User: What surface does this nanobody cover? Its target is a mycobacterial protein with an acyl-CoA dehydrogenase/oxidase C-terminal domain.

Target sequence: MAAHRDAEGWVLDGTARHVLDGDRVDRLAVVTDAGVFAIAANLVSARRTAVFDPVLHVADLSFCEVRVPDSARLTVDRERAHHMALTGMAITMVGACQRILDLALEHVRSRQQFGVPIGSFQAVQHKAADMHVAVERARALAYFAALTIAADDPRRRLAAAMAKASAGECQSLVFRHGLQLHGAMGFTWENDLQFALKRAKAGELMLGGAAEHRARIAEEYRAADF

Starting nanobody: EVQLVESGGGTVQPGGSLRLSCEVSGTTLFIYAMGWDRQAPGKQRELVATINFLNLKIYADSVKGRFAISRDKDKNTVYLEMNNLKPEDTAVYYCDVGLSDRPTGKRTNSWGQGTQVTVSS

Modelled complex:
């Protein structure tokens, strides 16, 4: 994404791919090699892309010599904005995982086999407990990240990465166990559960996956001897 | 360390009642299940009753309708109300808990020292 200045202001030219809500917003914050610019969305060509979660709107944007005044150039803390985005996505993923867990717990409490609720079987309760612990851990890390961002705490860089990585790990376990409890129990999964599963998976794929953030955590900690 | 403090055992006549309790302390692990096992002299340890974090309860066939398990999650305490006790209920009763380590997800079990219940004339 390129920006250059002339006598009358700034000219932006290039493309941005996989922009969340890029086809549905009024204004854009565009990151360029010359800074960040606030741009009216009607100045930009947007094309929605196919995505895993159909509730998400993701678009490719084209900037064809888009002209903006000097006042459109923003002073932004880009690192803080990134930490907020990671943490916000992690919180969203945890919410989706919590919904999957709540539905699974309701199902295993009510569905019976051999005259008892299936949640009483050891294999089922172990999976439910593992899901519960994973959601609790991911929530705690997401809230900690949010608190460090709000306090402008230097730990926010690591905390945001930990929150996103933990949310991704939570999504993987909750997705797998949720499907297993559904398939083993003969109960048809509800539409709400399908949407929560898709939302959690899409969140894991956006802004870097769990493995990418684990690698960043290792770099931040200097993964030797502590 | 996980500590389980059992109480409420004793000697009672047939048809009598006892209430066992077990308080779990010394842990930050997630308690996903709590319950009671018993072992009579010369016999294998057997499940008596369990309650899990979903509030689902299981009873041995020999105690159904006579025993009731409950828990107080605020105090990490499990109770066993034993009614219409019979001589065959005579045993050492052990508190048993299932624990999950929140950071790793590893599950372990822990149980208490046991409390004697004796049903005799």
């Amino acid at each position: 994404m390129a920006a250059h200045r002339d006598a009358e202001g700034w000219v932006l030219d290039g493309t941005a791919r996989h922009v969340l809500d890029g086809d549905r917003v009024d204004r854009l914050a565009v990151v360029t090699d010359a800074g960040v610019f606030a741009i009216a969305a009607n100045l930009v060509s947007a094309r929605r892309t196919a995505v895993f979660d159909p509730v998400l709107h993701v678009a490719d944007l084209s900037f064809c010599e888009v002209r903006v005044p000097d006042s459109a150039r923003l002073t932004v803390d880009r690192e803080r904005a990134h930490h907020m985005a990671l943490t916000g996505m992690a919180i969203t993923m945890v919410g989706a995982c919590q919904r999957i867990l709540d539905l699974a717990l309701e199902h295993v409490r009510s569905r019976q086999q051999f005259g008892v609720p299936i949640g009483s079987f050891q294999a089922v309760q172990h999976k439910a407990a593992d899901m519960h612990v994973a959601v609790e851990r991911a929530r705690a890390l997401a809230y900690f990240a949010a608190l460090t961002i709000a306090a402008d705490d230097p730990r926010r860089r690591l905390a945001a990465a930990m929150a996103k990585a933990s949310a991704g790990e939570c999504q993987s376990l909750v997705f797998r166990h949720g499907l297993q409890l559904h398939g083993a129990m003969g109960f048809t999964w509800e539409n709400d559960l399908q949407f929560a599963l898709k939302r959690a998976k899409a969140g894991e794929l956006m802004l870097g996956g769990a493995a990418e953030h684990r690698a960043r955590i290792a770099e931040e900690y200097r993964a030797a001897d502590f | 360390e996980v500590q389980l403090v059992e109480s409420g055992g004793g000697t009672v006549q047939p048809g009598g009642s006892l209430r066992l309790s077990c308080e779990v302390s010394g842990t930050t692990l997630f308690i996903y299940a709590m319950g009671w096992d018993r072992q009579a002299p010369g016999k294998q340890r057997e499940l008596v009753a369990t309650i899990n974090f979903l509030n689902l309860k299981i009873y041995a066939d020999s105690v159904k309708g006579r025993f009731a398990i409950s828990r107080d999650k605020d105090k990490n305490t499990v109770y066993l109300e034993m009614n219409n006790l019979k001589p065959e209920d005579t045993a050492v009763y052990y508190c048993d808990v299932g624990l999950s380590d929140r950071p790793t997800g590893k599950r372990t079990n822990s149980w208490g020292q046991g409390t004697q219940v004796t049903v005799s004339s």

Model: It covers a mostly helical patch: target Q125 to V133, plus L105, R109 and the loop around G119. Numbering runs sequentially along each chain, without an antibody scheme. Nothing here has been assayed, so all structures and binding effects are a model's predictions. Each mutant is compared with the parent sequence, meaning the best design so far.

User: What does F30→Y/R107→Q do? Binder F30, in CDR1, rests on target A129, H132 and V133. Binder R107, in CDR3, lies against target H126 and forms a salt bridge with D130.

Model: The mutant scores far below the parent sequence, with no reliable pose. Glutamine cannot keep the salt bridge, and tyrosine brings a hydroxyl to a largely nonpolar spot. Either could be responsible.

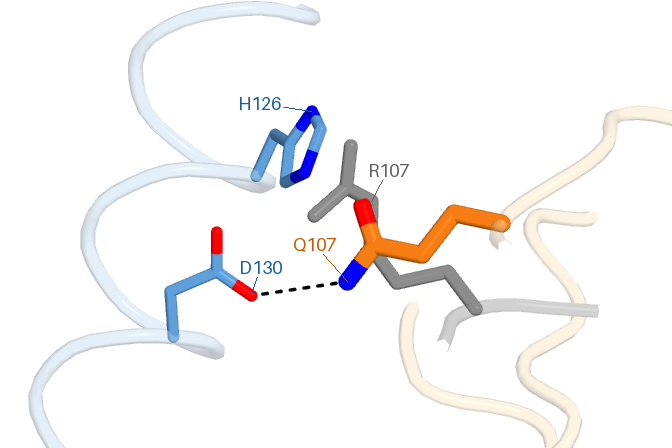
Binder R107→Q beside target H126 and D130, with the old side chain gray, the new one orange and target residues blue. Throughout, dashed lines are the polar contacts of just the one model drawn; the description keeps to bonds found in a majority of the models.

User: And N52→L/L54→F/S100→Q? In CDR2, N52 hydrogen-bonds to target Q125 and the G119 backbone. L54 touches target L105, R109 and G119, with a backbone hydrogen bond to R109. S100, in CDR3, grazes target V133.

Model: Predicted binding is much weaker, and the nanobody cannot be placed with confidence. Leucine cannot make N52's side-chain hydrogen bonds, which may matter in this pose, but the three mutations cannot be separated.

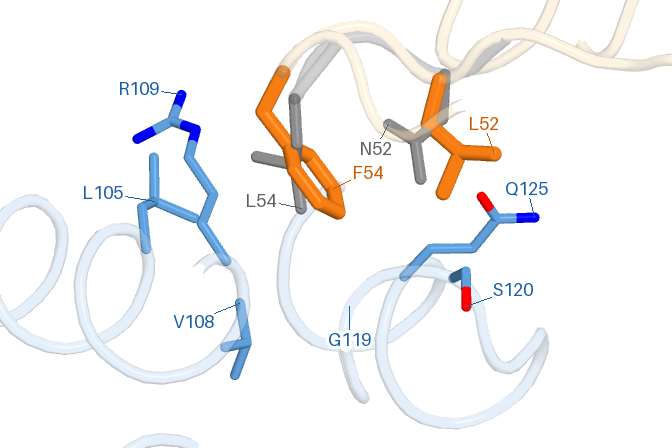
L54→F and N52→L overlaid on the parent's pose, near target L105, R109, G119 and Q125.

User: What about F53→I/R102→P? Binder F53 sits on target A128 and A129, and binder R102 on target V133.

Model: This scores far below the parent, without a dependable pose. Small alanines leave a surface that a flat ring may cover better than branched isoleucine. Proline could also distort CDR3.

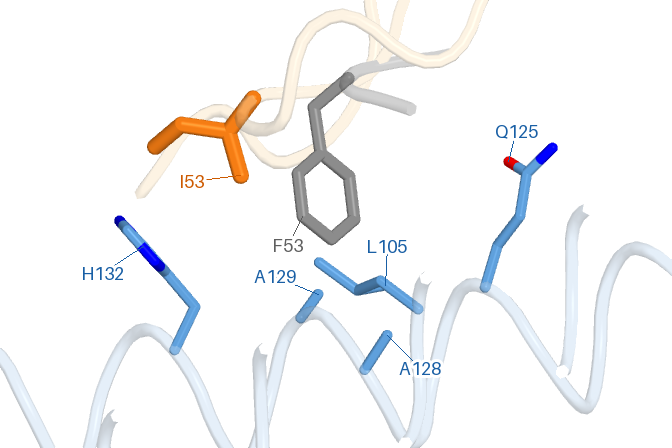
F53→I near target A128, A129 and H132.

User: Suppose those same contacts with the target's alanines and V133 are changed by F53→G/R102→I?

Model: The mutant is predicted to bind far more weakly, and its placement is uncertain. Glycine leaves no side chain to cover the alanines, a plausible cost, though R102→I may contribute.

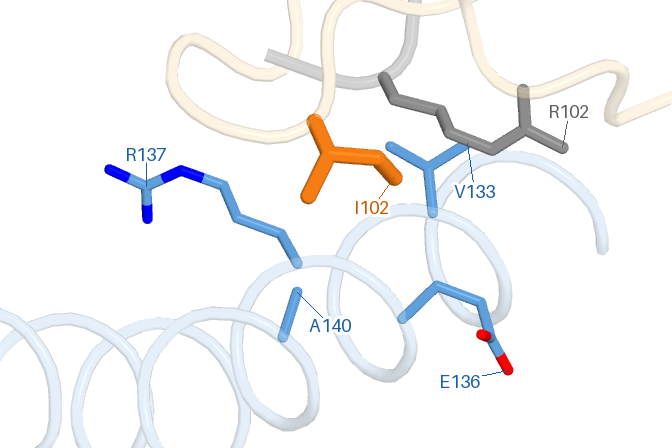
R102→I near target V133, E136 and R137.

User: How does F53→L/G105→A/R107→L fare? Besides the ring on the alanines and the salt bridge, it changes binder G105, which just brushes target D130.

Model: It lands far below the parent in score, with no trustworthy pose. Leucine preserves hydrophobicity at 53 but loses the ring, and at 107 it removes the charge. Both are possible causes.

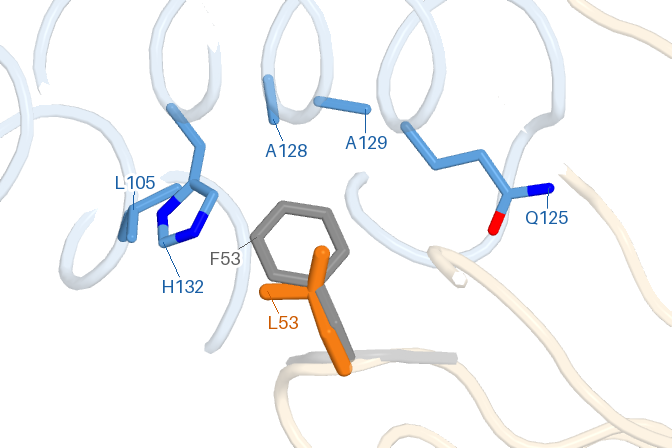
F53→L overlaid on the parent's pose, near target A128, A129 and H132.

User: What happens with L54→F/I58→L? Binder L54 lies on target L105, R109 and G119, and binder I58 on target S120.

Model: It is predicted to bind more tightly and becomes the parent sequence. F54 keeps the leucine's contacts and also reaches target V108, while L58 has no consistent partner. Binder N52 now rests against target Q125 without their hydrogen bond. The larger ring probably fills the hydrophobic patch better, although the two mutations are not tested apart.

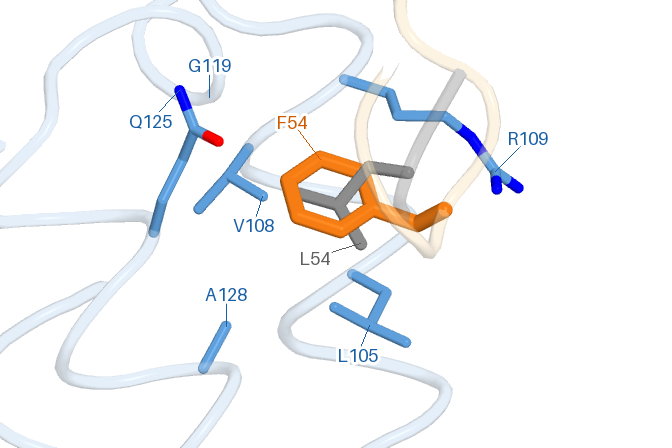
L54→F among target L105, V108, R109 and G119.

User: And Y32→S/L58→Q/S100→Q? In this parent, Y32 covers target Q125, H126 and A129 and hydrogen-bonds to H126. L58 has no steady contact, and S100 skims target D130.

Model: This scores above the parent, and all three mutations carry forward. The pose shifts. S32 hydrogen-bonds to target Q125 through side chain and backbone, Q58 meets target F121, and Q100 lies on target A129 and V133 while hydrogen-bonding to D130.

CDR2 gives up its contacts with target P117 and G119, while binder T50, F54 and L56 gain target F121, A128 and V108, respectively. A smaller residue at 32 and a longer one at 100 may let the nanobody settle more closely against the helices.

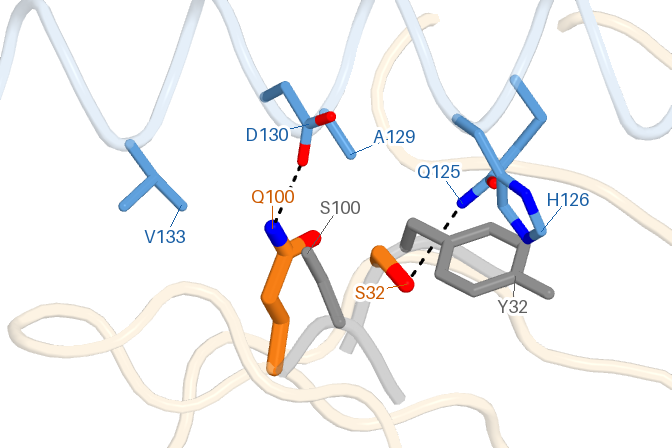
Y32→S and S100→Q along target Q125, H126, A129, D130 and V133.

User: What of N52→L/R102→Y? Binder N52 now touches only target Q125, and R102 still leans on target V133.

Model: Predicted binding is tighter, making this the new parent. L52 contacts target F121 and Q125. Y102 spans target V133 and E136, with a backbone hydrogen bond to R137. Binder A33 gains target Q125, though backbone hydrogen bonds linking binder S32 to Q125 and binder R107 to H126 disappear.

N52→L, L54→F and S100→Q scored poorly together in the starting design, yet all are now present. Perhaps leucine fits once the pose has moved and N52 has no hydrogen bonds left to lose.

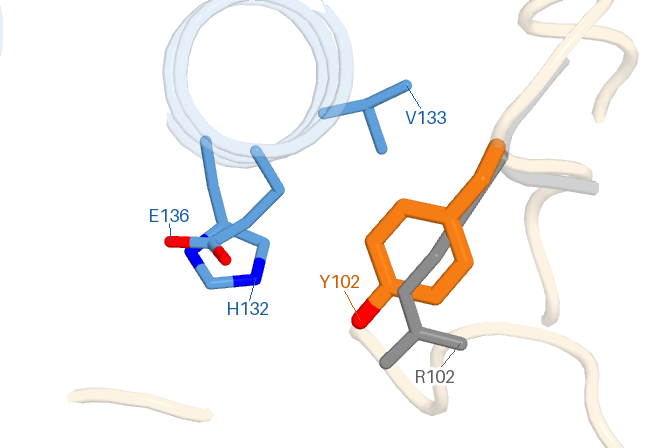
R102→Y beside target H132, V133 and E136.

User: How about A33→Q/F54→Y? Binder A33 touches target Q125. F54 nestles among target L105, V108, R109 and A128, its backbone hydrogen-bonded to R109.

Model: The mutant scores below the parent. Q33 still touches Q125, but binder S32 loses its hydrogen bond there. Y54 loses V108 and the bond to R109. The hydroxyl may suit this nonpolar patch poorly, and Q33 may crowd its neighbor.

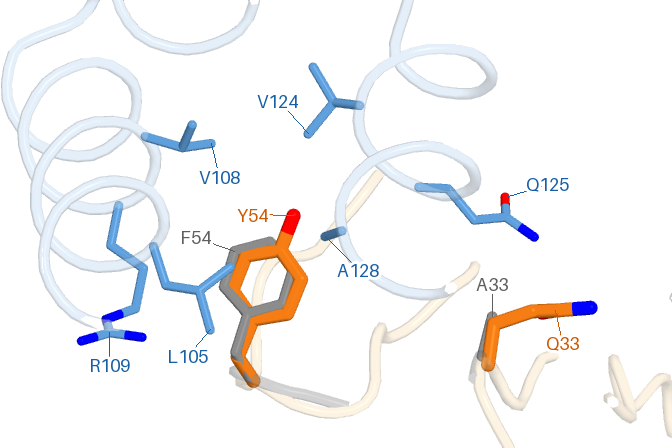
F54→Y and A33→Q near target L105, V108, R109, Q125 and A128.

User: What does F30→Y/R107→V give? F30 still covers target A129, H132 and V133, and R107 still meets target H126 and D130.

Model: It is expected to bind much more weakly, and no convincing pose emerges. As with F30→Y/R107→Q, the added hydroxyl comes with a lost salt bridge, so their effects remain entangled.

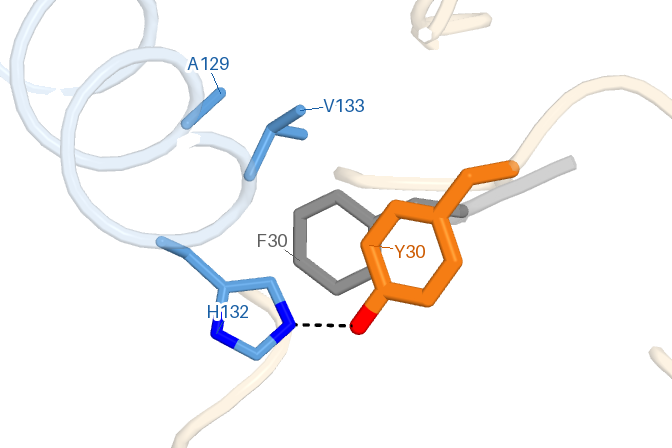
F30→Y beside target A129, H132 and V133.

User: And F30→Y/F54→Q, changing the ring on target A129, H132 and V133 along with the one on L105, V108, R109 and A128?

Model: This scores far below the parent and has no reliable pose, even with binder R107 intact. Suspicion of Y30 grows, but putting polar glutamine into the hydrophobic site at 54 could be enough alone.

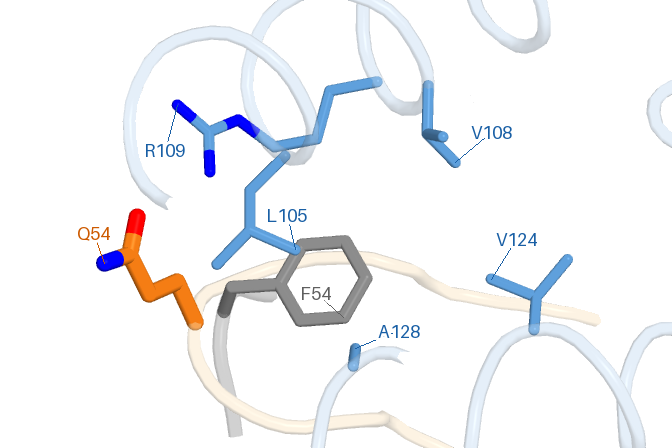
F54→Q overlaid on the parent's pose, near target L105, V108, R109 and A128.

User: What about T50→Y/L56→S/G98→L? Binder T50 touches target F121, L56 contacts target V108, R109, Q112 and F121, and G98 grazes target Q125.

Model: The prediction is weaker binding. Y50 only brushes F121, and L98 makes little more of Q125 than glycine does. S56 hydrogen-bonds to Q112 but gives up the leucine's packing, and binder K57 loses its backbone hydrogen bond to Q112. The new polar contact probably cannot repay the lost hydrophobic cover.

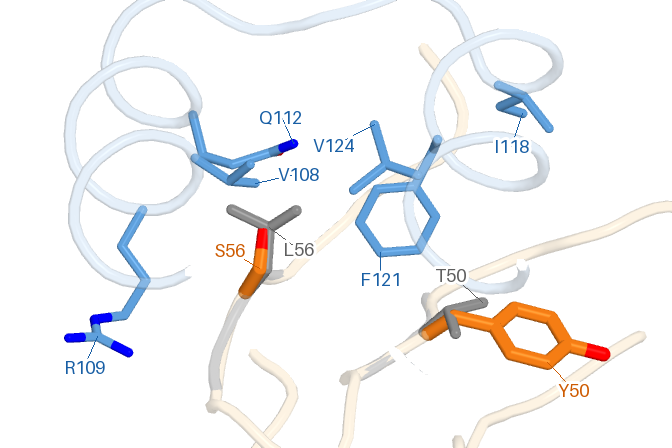
L56→S and T50→Y near target V108, R109, Q112 and F121.

User: How does L52→I/L56→F do? Binder L52 rests on target F121 and Q125, and L56 bridges from F121 to V108, R109 and Q112.

Model: It scores far below the parent, with no dependable placement. Both residues stay hydrophobic, so shape is the likelier problem: isoleucine branches nearer the backbone, and phenylalanine needs more room.

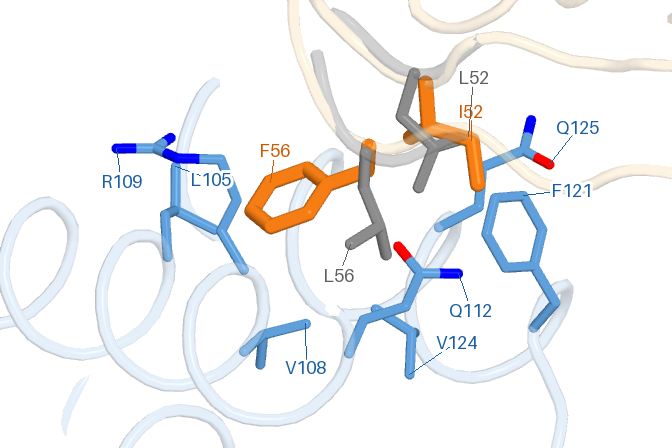
L56→F and L52→I overlaid on the parent's pose, near target V108, Q112, F121 and Q125.

User: And L52→A/Y102→D/R107→K? L52 touches target F121 and Q125, Y102 meets target V133, E136 and R137, and R107 pairs with target D130 beside H126.

Model: Binding is predicted to be far weaker, and the pose is unresolved. Alanine offers less surface, and aspartate would put a negative charge near E136. Lysine keeps the positive charge but has fewer ways to hydrogen-bond. None can be singled out.

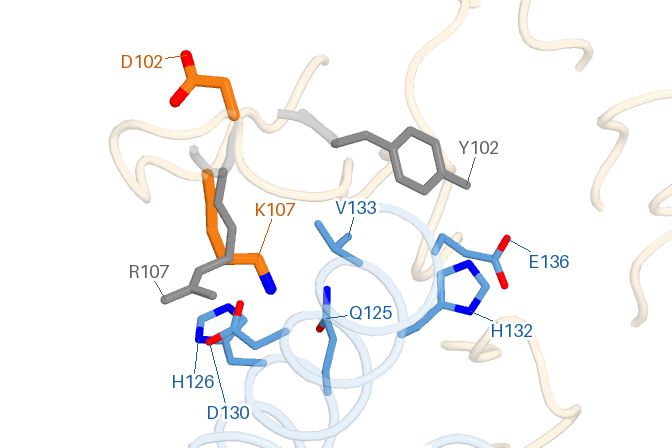
Y102→D and R107→K overlaid on the parent's pose, near target H126, D130, V133 and E136.

User: What happens with S32→G/L52→Y/F53→Y? Binder S32 hydrogen-bonds to target Q125, L52 lies on target F121 and Q125, and F53 now covers target L105, A128, A129 and H132.

Model: The mutant falls far below the parent in score and lacks a credible pose. Glycine removes the serine's hydroxyl, while the tyrosines may add too much bulk and polarity at the center of the interface.

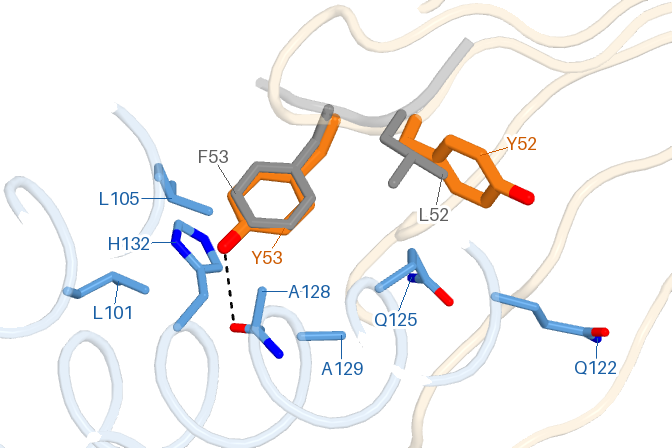
F53→Y and L52→Y near target L105, Q125, A128, A129 and H132.

User: What about F54→L/R107→K? F54 contacts target L105, V108, R109 and A128, and R107 holds target H126 and D130.

Model: It is predicted to bind much more weakly. The pose shifts, yet K107 keeps both the H126 contact and the salt bridge. L54 retains only target L105 and the backbone hydrogen bond to R109. Binder F53 also loses L105, and binder L56 loses target V108 and Q112. With the losses clustered in CDR2, the missing ring is the likelier cause, though lysine is not cleared.

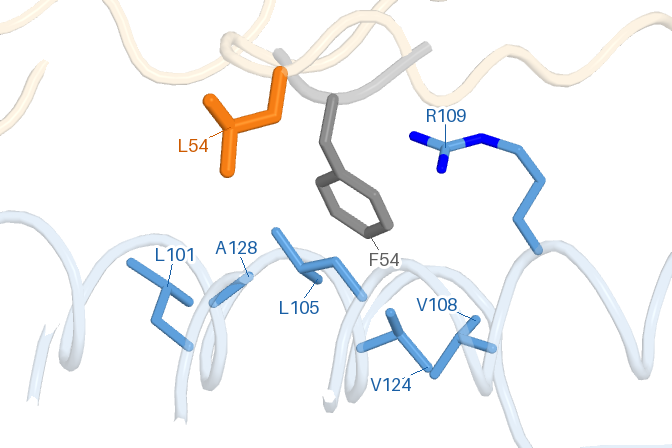
F54→L near target L105, V108, R109 and A128.

User: Which design is best overall, and what does this target want?

Model: The best carries Y32→S/N52→L/L54→F/I58→Q/S100→Q/R102→Y. It scores far above the start, with a confidently predicted interface.

Final sequence: EVQLVESGGGTVQPGGSLRLSCEVSGTTLFISAMGWDRQAPGKQRELVATILFFNLKQYADSVKGRFAISRDKDKNTVYLEMNNLKPEDTAVYYCDVGLQDYPTGKRTNSWGQGTQVTVSS

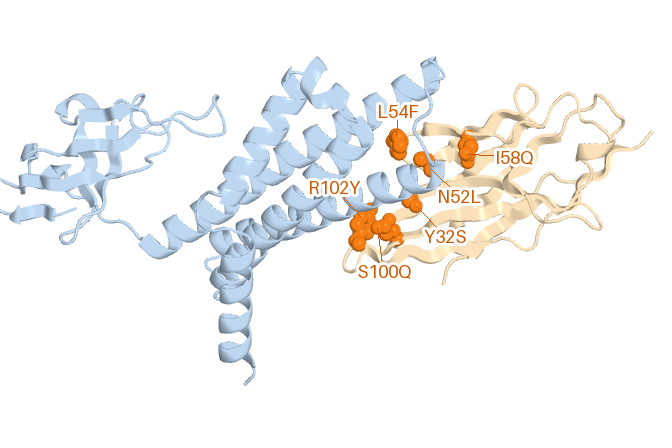
The whole final complex, with the target pale blue, the binder pale orange and side chains that differ from the start as orange spheres.

The predictions favor a hydrophobic CDR2 of particular shape: binder F53 and F54 over target L105 and A128, with F54 reaching V108, and binder L52 and L56 against target F121. Along the helix from target Q125 to R137, they favor a small polar S32 at Q125, F30 over A129 and H132, and aromatic Y102 on V133. Target D130 is met by a hydrogen bond from binder Q100 and a positive charge from binder R107.

They disfavor mutants that add a hydroxyl to the phenylalanines at binder 30, 53 or 54, remove the rings at 53 or 54, reshape the leucines at 52 and 56, or neutralize 107. Every mutant combines changes, so these preferences are inferred, and a side chain that scores poorly in one setting may suit another.